The starting design is an antibody Fv modelled against a sulfate transporter/antisigma-factor antagonist STAS protein from Micrococcales.

Target: MTHGDVRIEDDGYLWVMRGEVDAAVQARHEEQLLQVTRAASRRIVIDLSDVSFMDSGGLRLLYHAADGSPQPPLLKGAPARIRDLLELSGVIGLFTLEDEQEAGASPTAQAGV

Starting design: VH: QVQLQESGPGLVKPSETLSLTCTVSGFTDTSFAVHWVRQAPGKGLEWLGVIVLSGHTQYNTPFTSRLTISVDTSKNQFSLKLSSVTAADTAVYYCARVAWAEPEHWGQGTLVTVSS VL: EIVLTQSPDFQSVTPKEKVTITCRASQSVAIALHWYQQKPDQSPKLLIKHAKTLESGIPSRFSGSGSGTDFTLTINSLEAEDAATYYCQQTFVFPFTFGQGTKLEIK

Folding the sequences together gives this model.
């Protein structure tokens, strides 16, 4: 079983998630991440490129970022299966995807795994 | 503009399979999910399930053994099949297109009556 | 499964008054709470998404607030066309669930 983790970088403005981001990860990191969101004065960036699994625990952390970030947080590198989950749950609508930040880019189709 | 149209038989016999199609038209090339929701006469809304264009689904727990939701992306058609129906499955059935970045759209609903 | 309990079940109101409807979740749904309006013989219409974001085309007299377990839909200066049944819905965890509904009628 691959343990999930969240590493906080860039003085709280970059969240690097990896592995299986579930209720155990949420329980370990939620208090710290909530403190970061209360102090946030810039957009939060979340790197999902190494995430292999996510459930409601991980979604809860993403909701906290969306609620606390002054602008929709930027999601980077979400694997196709995770993008599907974000679309099925509706969470994806609270974020800016990496490719949507560029001028003239069309929204990526939200089809996934 | 985006339009959704449910279609299917209005009357289904007990123990048979209820089959509905939702055709989605008039949208731009965006990703979206289609939800199926039903409402028994005089009752509240009941969520049945959701599908994304890749074909992945989630179903409401009581329906996991009887419900199949599918998509034909070449026709923008979404299908619902509910097997082994009883009178308790009598309801208005809705499909809804959800993209969050765009306004949500619902079909007008279609009444399905389960009766012998 | 997350149960959403709305209050009140029914309210008779006078035009121009402020109306509040509450939705309480059996466990936290963060901001994944949405409000729908349904008029007789019509499909539901999304009013508020993610607790407080007004859907495009919805009049500004509607507003939403709350997070976690306690949510409120507010209609400032009720109009006659607002007579309808209102539902909250959570999309935090599967299966998605709706509240039982709140019926508003005009006096």
């Amino acid at each position: 079983m691959t343990h999930g983790d969240v590493r906080i970088e860039d003085d709280g403005y970059l969240w690097v998630m990896r592995g299986e981001v579930d209720a155990a990860v949420q329980a370990r990191h939620e208090e710290q991440l909530l403190q970061v969101t209360r102090a946030a004065s810039r957009r939060i960036v979340i790197d999902l490129s190494d995430v292999s699994f996510m459930d409601s625990g991980g979604l809860r952390l993403l909701y906290h970022a969306a609620d606390g970030s002054p602008q929709p947080p930027l999601l980077k590198g979400a694997p196709a299966r995770i993008r599907d989950l974000l679309e099925l749950s509706g969470v994806i609508g609270l974020f800016t995807l990496e490719d949507e930040q560029e001028a003239g880019a069309s929204p990526t189709a939200q089809a996934g795994v | 503009q985006v339009q959704l149209q449910e279609s299917g038989p209005g009357l289904v016999k007990p123990s048979e399979t209820l089959s509905l199609t939702c055709t989605v038209s008039g949208f731009t090339d965006t990703s979206f999910a289609v939800h199926w929701v039903r409402q028994a006469p005089g009752k509240g809304l009941e969520w049945l399930g959701v599908i994304v264009l890749s074909g992945h689904t989630q179903y409401n727990t009581p329906f996991t053994s009887r419900l199949t939701i599918s998509v034909d992306t070449s026709k923008n058609q979404f299908s619902l099949k509910l097997s082994s129906v009883t009178a308790a499955d009598t309801a208005v059935y809705y499909c809804a297109r959800v993209a969050w970045a765009e306004p949500e759209h619902w079909g007008q609903g279609t009444l399905v009556t389960v009766s012998s | 499964e997350i149960v959403l309990t709305q209050s009140p079940d029914f309210q008779s109101v006078t035009p121009k008054e402020k109306v509040t409807i509450t939705c309480r979740a059996s466990q936290s749904v963060a901001i994944a709470l949405h409000w729908y309006q349904q008029k007789p013989d019509q499909s539901p219409k999304l009013l508020i998404k993610h607790a407080k974001t007004l859907e495009s085309g919805i009049p500004s007299r509607f507003s939403g607030s709350g997070s976690g377990t306690d949510f409120t839909l507010t209609i400032n200066s009720l109009e006659a066309e607002d007579a309808a049944t209102y539902y909250c819905q959570q999309t935090f965890v599967f299966p998605f669930t709706f509240g039982q509904g709140t019926k508003l009628e005009i006096k």

Numbering is sequential along each chain, and binder residues are marked VH or VL. Nothing here is measured in a lab: the structures are predicted, and each effect is called from the computed interface.

VH sits on the target helix carrying Asp84, Glu87 and Leu88. VH Ser54 and His56 hydrogen-bond to target Asp84, and VH Ser31 to target Glu87. VH Val50 and Val52 cover target Leu88, while VH Trp100 lies against target Gly90.

VL Ala30, Ile31, Ala32 and Phe92 gather around target Tyr63, and VL Ser28 hydrogen-bonds to target Arg60. VL His50 rests on target Leu94, and VL Phe94 and Phe96 reach target Leu88.

## Variant 1: VH Ile51 to Thr

VH Ile51 to Thr leaves the predicted hold on the target about as it was. This CDR-H2 residue only grazes target Leu88, whether it is isoleucine or the smaller, more polar threonine. The starting design remains the current lead.

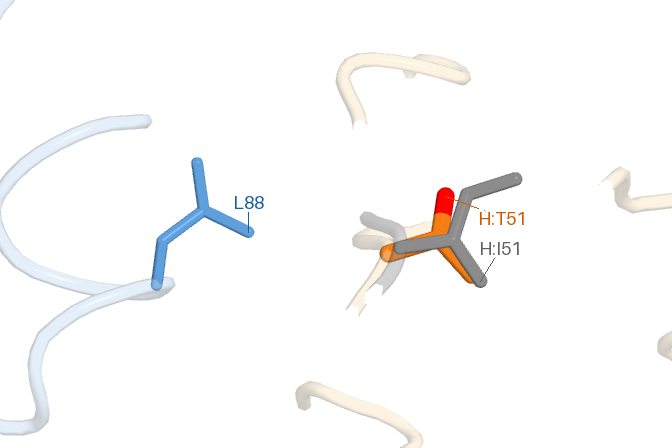
VH Ile51 to Thr near target Leu88, with the old side chain gray, the new one orange and the target blue. The close-ups each come from a single predicted structure, whose polar contacts are dashed; the discussion ignores those that don't recur across predictions.

## Variant 2: VH Trp100 to Lys

Introduced into CDR-H3, VH Trp100 to Lys is a large improvement for predicted binding. Tryptophan rests on target Gly90. With lysine the pose shifts, and the side chain lies along target Ile92, Leu97 and Glu100, hydrogen-bonds to the backbone of target Phe95 and forms a salt bridge with target Glu100. VL Ile31 also gains contact with target Asp67.

Lysine probably suits this site because it combines a flexible hydrocarbon stem for the nonpolar residues with a charged tip for the backbone and the acid. This variant becomes the current lead.

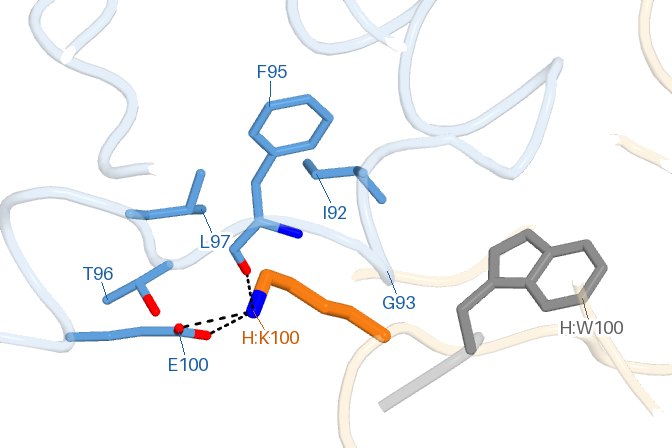
VH Trp100 to Lys among target Ile92, Phe95, Leu97 and Glu100, with the old binder laid onto the new pose.

## Variant 3: VH Ser54 to Tyr

The VH Ser54 to Tyr mutant looks like a large step backward in the prediction. Serine in CDR-H2 hydrogen-bonds to target Asp84, which tyrosine hardly reaches. Contacts also disappear between VH Val52 and target Asp84, VH His56 and target Arg81, and VH Lys100 and target Leu97. The ring likely carries its hydroxyl too far out to replace serine's and unsettles its neighbours. The current lead keeps serine.

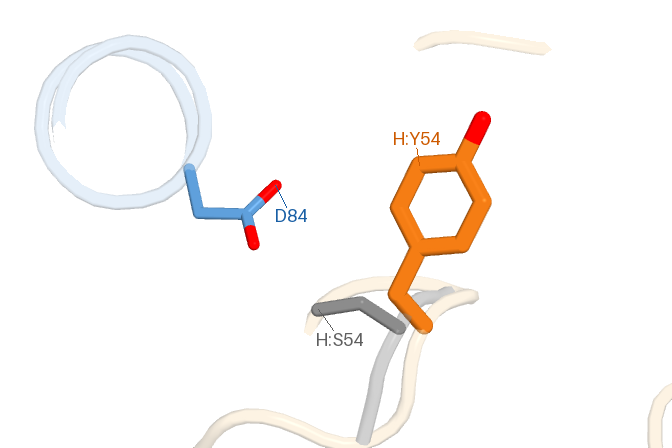
VH Ser54 to Tyr beside target Asp84.

## Variant 4: VH Ile51 to Val

For VH Ile51 to Val, the computed call on binding is neutral. Valine skims target Leu88 just as isoleucine does. Together with the threonine result, this suggests that the interface asks little of this side chain. Isoleucine stays.

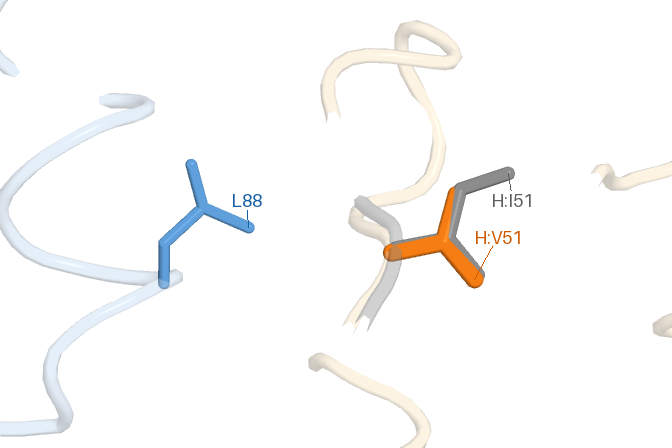
VH Ile51 to Val near target Leu88.

## Variant 5: VH Ala101 to Val

VH Ala101 to Val leaves the modelled grip essentially unchanged from the current lead. Although this position follows VH Lys100 in CDR-H3, neither residue makes a lasting contact with the target, so the added bulk apparently has nothing to meet. The mutation is not kept.

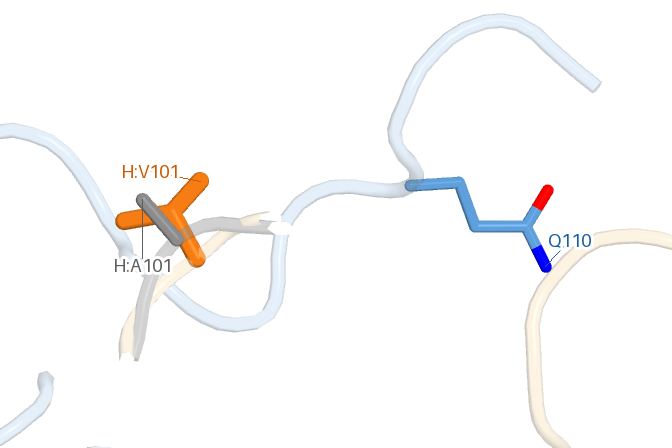
VH Ala101 to Val, drawn with target Gln110.

## Variant 6: VH Lys100 to Phe

In the current lead, VH Lys100 to Phe is a major setback for predicted binding. The variant cannot be placed reliably on the target, so its contacts are unknown. Chemically, a phenylalanine side chain can supply neither the salt bridge to target Glu100 nor the hydrogen bond to target Phe95. Tryptophan also fares much worse than lysine here, which suggests a preference for a slim, positive residue over an aromatic one. Lysine stays.

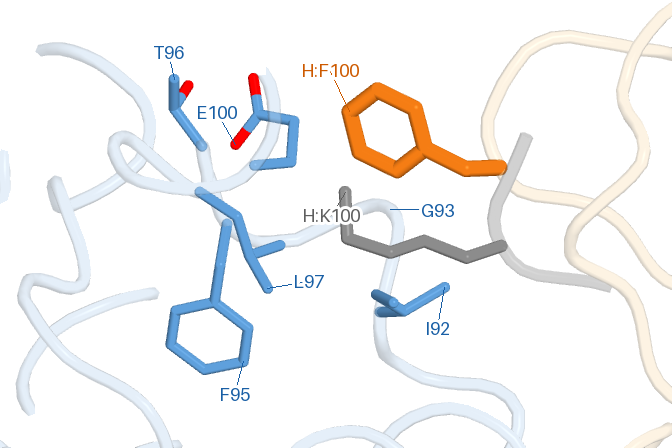
VH Lys100 to Phe, drawn with target Ile92, Phe95, Leu97 and Glu100.

## Variant 7: VL Ala30 to Val

The VL Ala30 to Val mutant looks like an improvement in modelled binding. Alanine in CDR-L1 touches target Tyr63, and valine keeps that contact while reaching target Arg60 and His64. These residues share one face of a helix, and the branched side chain probably fills the space between them more fully. This variant becomes the current lead.

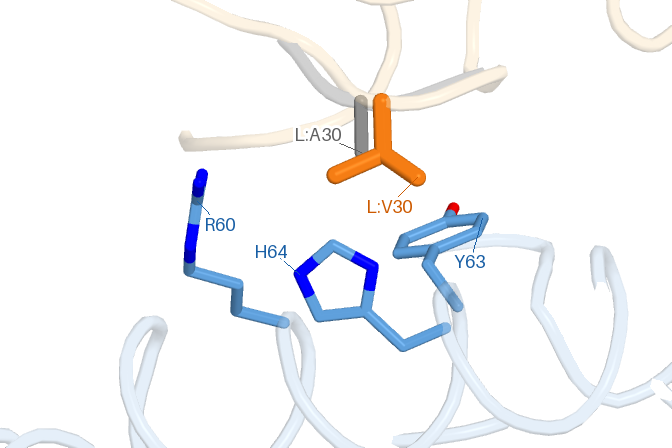
VL Ala30 to Val beside target Arg60, Tyr63 and His64.

## Variant 8: VL Ser28 to Ile

Evaluated for predicted binding, VL Ser28 to Ile comes out neutral. In the current lead this serine only brushes target Arg60. Isoleucine settles against the arginine, but VH His56 loses its contact with target Arg81. The gain and loss may cancel, or both may be minor. Serine is retained.

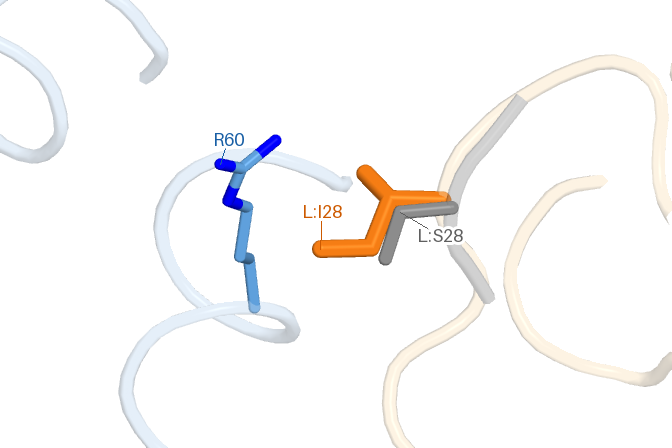
VL Ser28 to Ile beside target Arg60.

## Variant 9: VH Ala33 to Leu

VH Ala33 to Leu leaves the predicted hold looser than the current lead's. Alanine in CDR-H1 scarcely meets target Glu87, whereas leucine presses against it and the pose moves. VH Lys100 gains target Gly93, and VL Phe92 gains target Ser56 and Leu59.

However, the hydrogen bonds from VH Ser31 to target Glu87 and from VH Ser54 to target Asp84 are lost, as is VH Val52's contact with that aspartate. The extra bulk seems to push VH off its polar partners. Alanine stays.

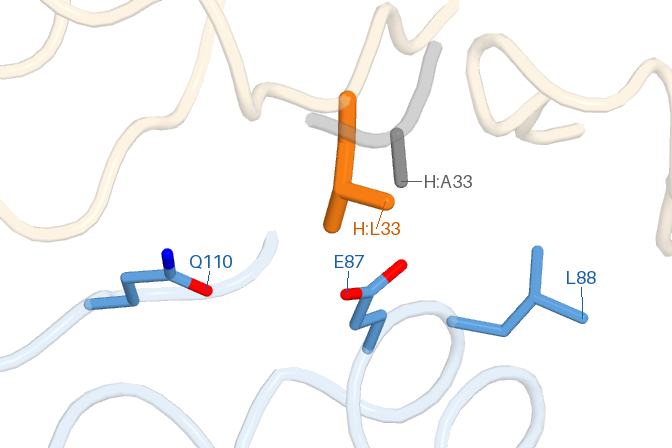
VH Ala33 to Leu near target Glu87 and Leu88.

## Variant 10: VH His56 to Ser

Introduced alone, VH His56 to Ser is a neutral change for computed binding. Histidine leans on target Arg81 and hydrogen-bonds to target Asp84. Serine gives up the arginine but sits against the aspartate and still bonds to it, which may be enough to compensate. VL Ile31 also picks up target Tyr63, and VL Phe92 target Ser56. The current lead is unchanged.

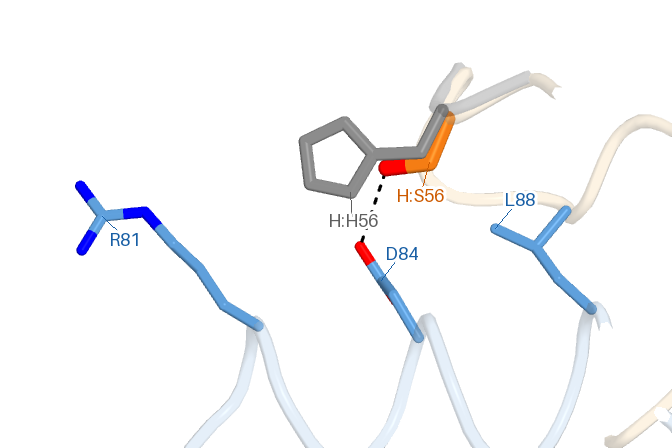
VH His56 to Ser near target Arg81, Asp84 and Leu88.

## Variant 11: VL His50 to Ser

As modelled, the VL His50 to Ser mutant looks like a step backward. The histidine ring in CDR-L2 lies on target Leu94, while serine makes only glancing contact. Losing that cover is the likely cost, and a new contact between VH His56 and target Asp84 does not make up for it. Histidine stays.

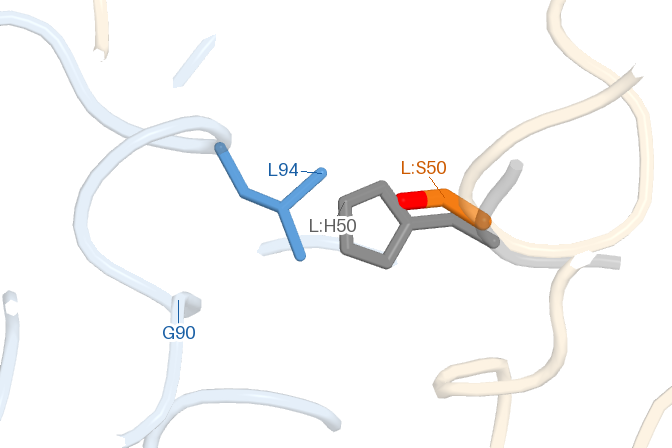
VL His50 to Ser near target Gly90 and Leu94.

## Variant 12: VL Thr91 to Arg

The predicted call on VL Thr91 to Arg is neutral. The threonine's backbone, in CDR-L3, hydrogen-bonds to target Tyr63. Arginine only skirts target Tyr63 and Ser89, and VL Phe94 loses its contact with that serine. In exchange, VL Lys52 forms a salt bridge with target Asp67, VL Ile31 meets target Tyr63 and VL Phe92 meets target Leu59. The contacts appear to be redistributed without net benefit, and threonine is kept.

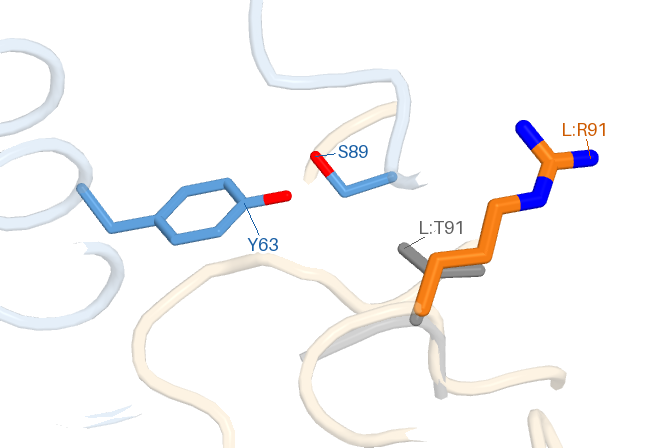
VL Thr91 to Arg near target Tyr63 and Ser89.

## Variant 13: VH His56 to Ser, VL Phe92 to Leu, VL Val93 to Glu

Together, VH His56 to Ser, VL Phe92 to Leu and VL Val93 to Glu leave the predicted hold tighter than the current lead's. VH Ser56 again keeps the hydrogen bond to target Asp84 and lets go of target Arg81. VL Leu92 retains phenylalanine's contacts with target Arg60 and Tyr63 and adds target Leu59.

Where VL Val93 just grazes target Ser56, glutamate lies against it, hydrogen-bonds to it and forms a salt bridge with target Arg60. That arginine also gains hydrogen bonds from VL Gln27 and the VL Ser28 backbone, and VL Ile31 contacts target Tyr63.

The VH mutation is neutral alone, so the polar network around target Arg60 is a plausible explanation, but no single mutation can be credited. All three carry forward into the current lead.

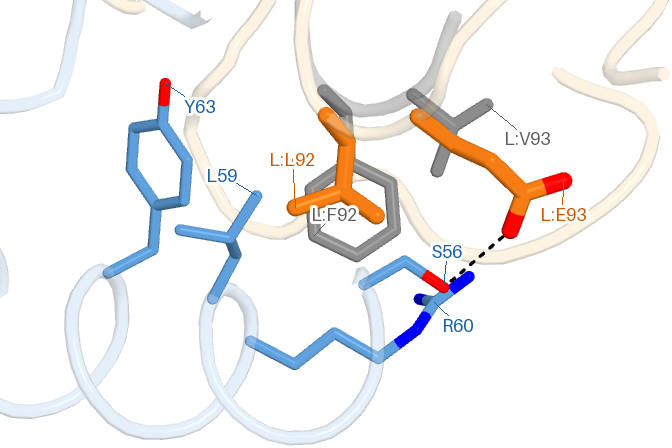
VL Phe92 to Leu and VL Val93 to Glu among target Ser56, Leu59, Arg60 and Tyr63.

## Variant 14: VL Phe96 to Leu

Placed in CDR-L3, VL Phe96 to Leu is a neutral change for expected binding. Phenylalanine rests on target Ser89, while leucine has no persistent target contact. That interaction therefore seems to contribute little. The current lead keeps phenylalanine.

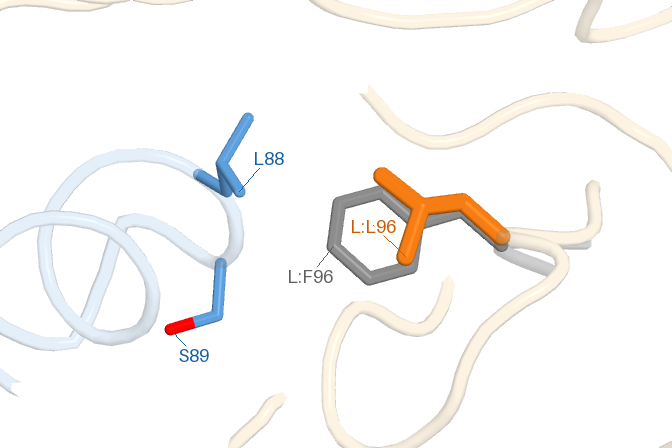
VL Phe96 to Leu near target Leu88 and Ser89.

## Variant 15: VH Ser56 to Tyr

The VH Ser56 to Tyr mutant looks like a wash in the prediction. Serine's hydrogen bond to target Asp84 goes, the pose shifts, and the ring lies across target Asp84 and Leu88. Histidine, serine and tyrosine all serve comparably here, perhaps because surface contact can stand in for the hydrogen bond. Serine stays.

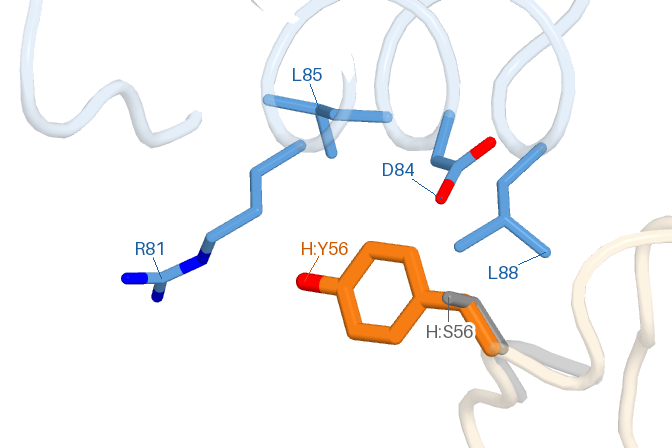
VH Ser56 to Tyr near target Arg81, Asp84, Leu85 and Leu88.

## Variant 16: VL Ala32 to Trp

For VL Ala32 to Trp, the computed call is strongly unfavorable. Alanine sits against target Tyr63. Tryptophan also reaches target Val91 and Leu94, but the binder moves: VL Val30 loses target His64, VL Ile31 loses target Asp67, and VH Lys100 trades target Leu97 for Gly93. The large ring probably acts as a wedge, making its own contacts at the expense of the surrounding fit. Alanine stays.

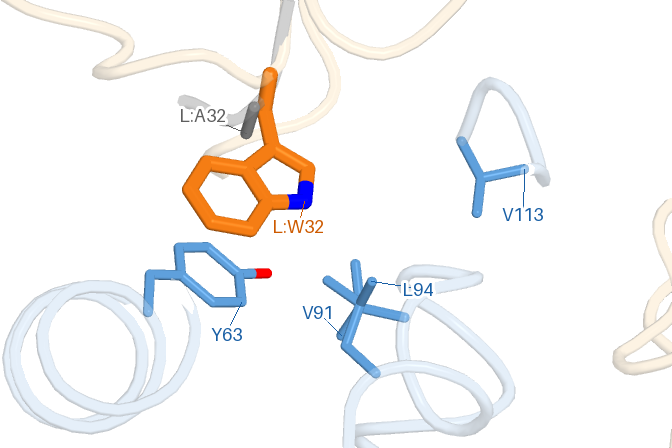
VL Ala32 to Trp among target Tyr63, Val91 and Leu94.

## Variant 17: VL Leu92 to Ile

VL Leu92 to Ile leaves the predicted hold about where it was. Both isomers contact target Leu59, Arg60 and Tyr63, so the position of the branch appears unimportant. VH Lys100 adds a contact with target Gly93 without evident benefit. Leucine is retained.

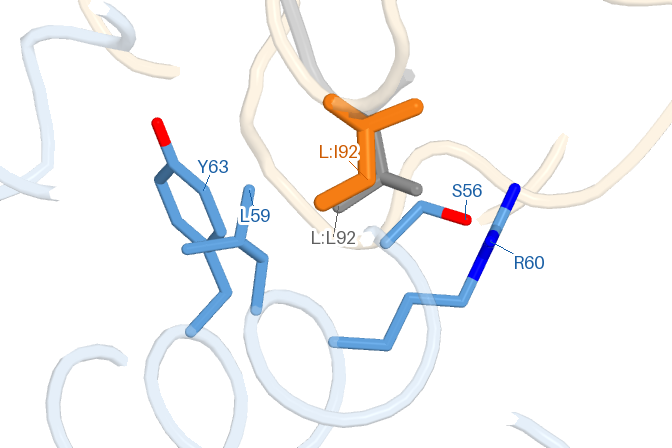
VL Leu92 to Ile among target Ser56, Leu59, Arg60 and Tyr63.

## The final design

Variant 13 is the best design overall, with a confidently modelled interface and predicted binding far better than the start's. It carries VH His56 to Ser and Trp100 to Lys, with VL Ala30 to Val, Phe92 to Leu and Val93 to Glu.

Final design: VH: QVQLQESGPGLVKPSETLSLTCTVSGFTDTSFAVHWVRQAPGKGLEWLGVIVLSGSTQYNTPFTSRLTISVDTSKNQFSLKLSSVTAADTAVYYCARVAKAEPEHWGQGTLVTVSS VL: EIVLTQSPDFQSVTPKEKVTITCRASQSVVIALHWYQQKPDQSPKLLIKHAKTLESGIPSRFSGSGSGTDFTLTINSLEAEDAATYYCQQTLEFPFTFGQGTKLEIK

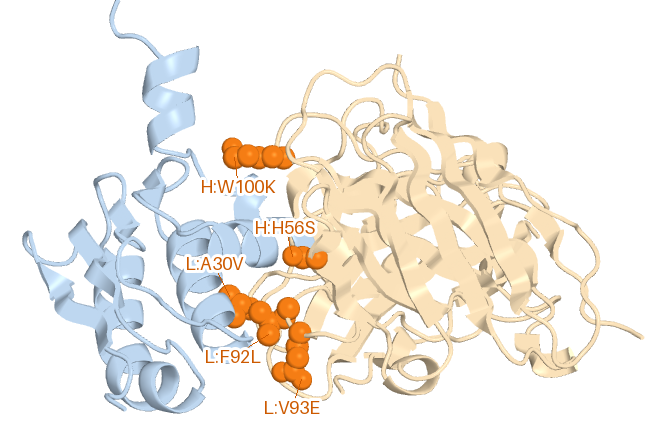
The whole final complex, with the target pale blue, the binder pale orange and the side chains that differ from the start as orange spheres.

## What this target wants

The predictions most strongly favor lysine at VH 100, running past target Ile92 and Leu97 to meet the target's Phe95 backbone and Glu100. On the target helix bearing Arg60 and Tyr63, they favor a modest branched hydrophobe, valine, at VL 30. Leucine or isoleucine at VL 92 with glutamate at VL 93 also does well, though the evidence comes from combined mutations. A small hydrogen-bonding residue at VH 54 suits target Asp84, and histidine at VL 50 covers target Leu94 better than serine.

VH 51, 56 and 101 and VL 28, 91 and 96 tolerate the substitutions tried, with no predicted gain from any alone. The predictions argue against aromatics at VH 100 and against bulk at VH 33, VH 54 and VL 32, where small side chains appear to let the rest of the interface seat closely.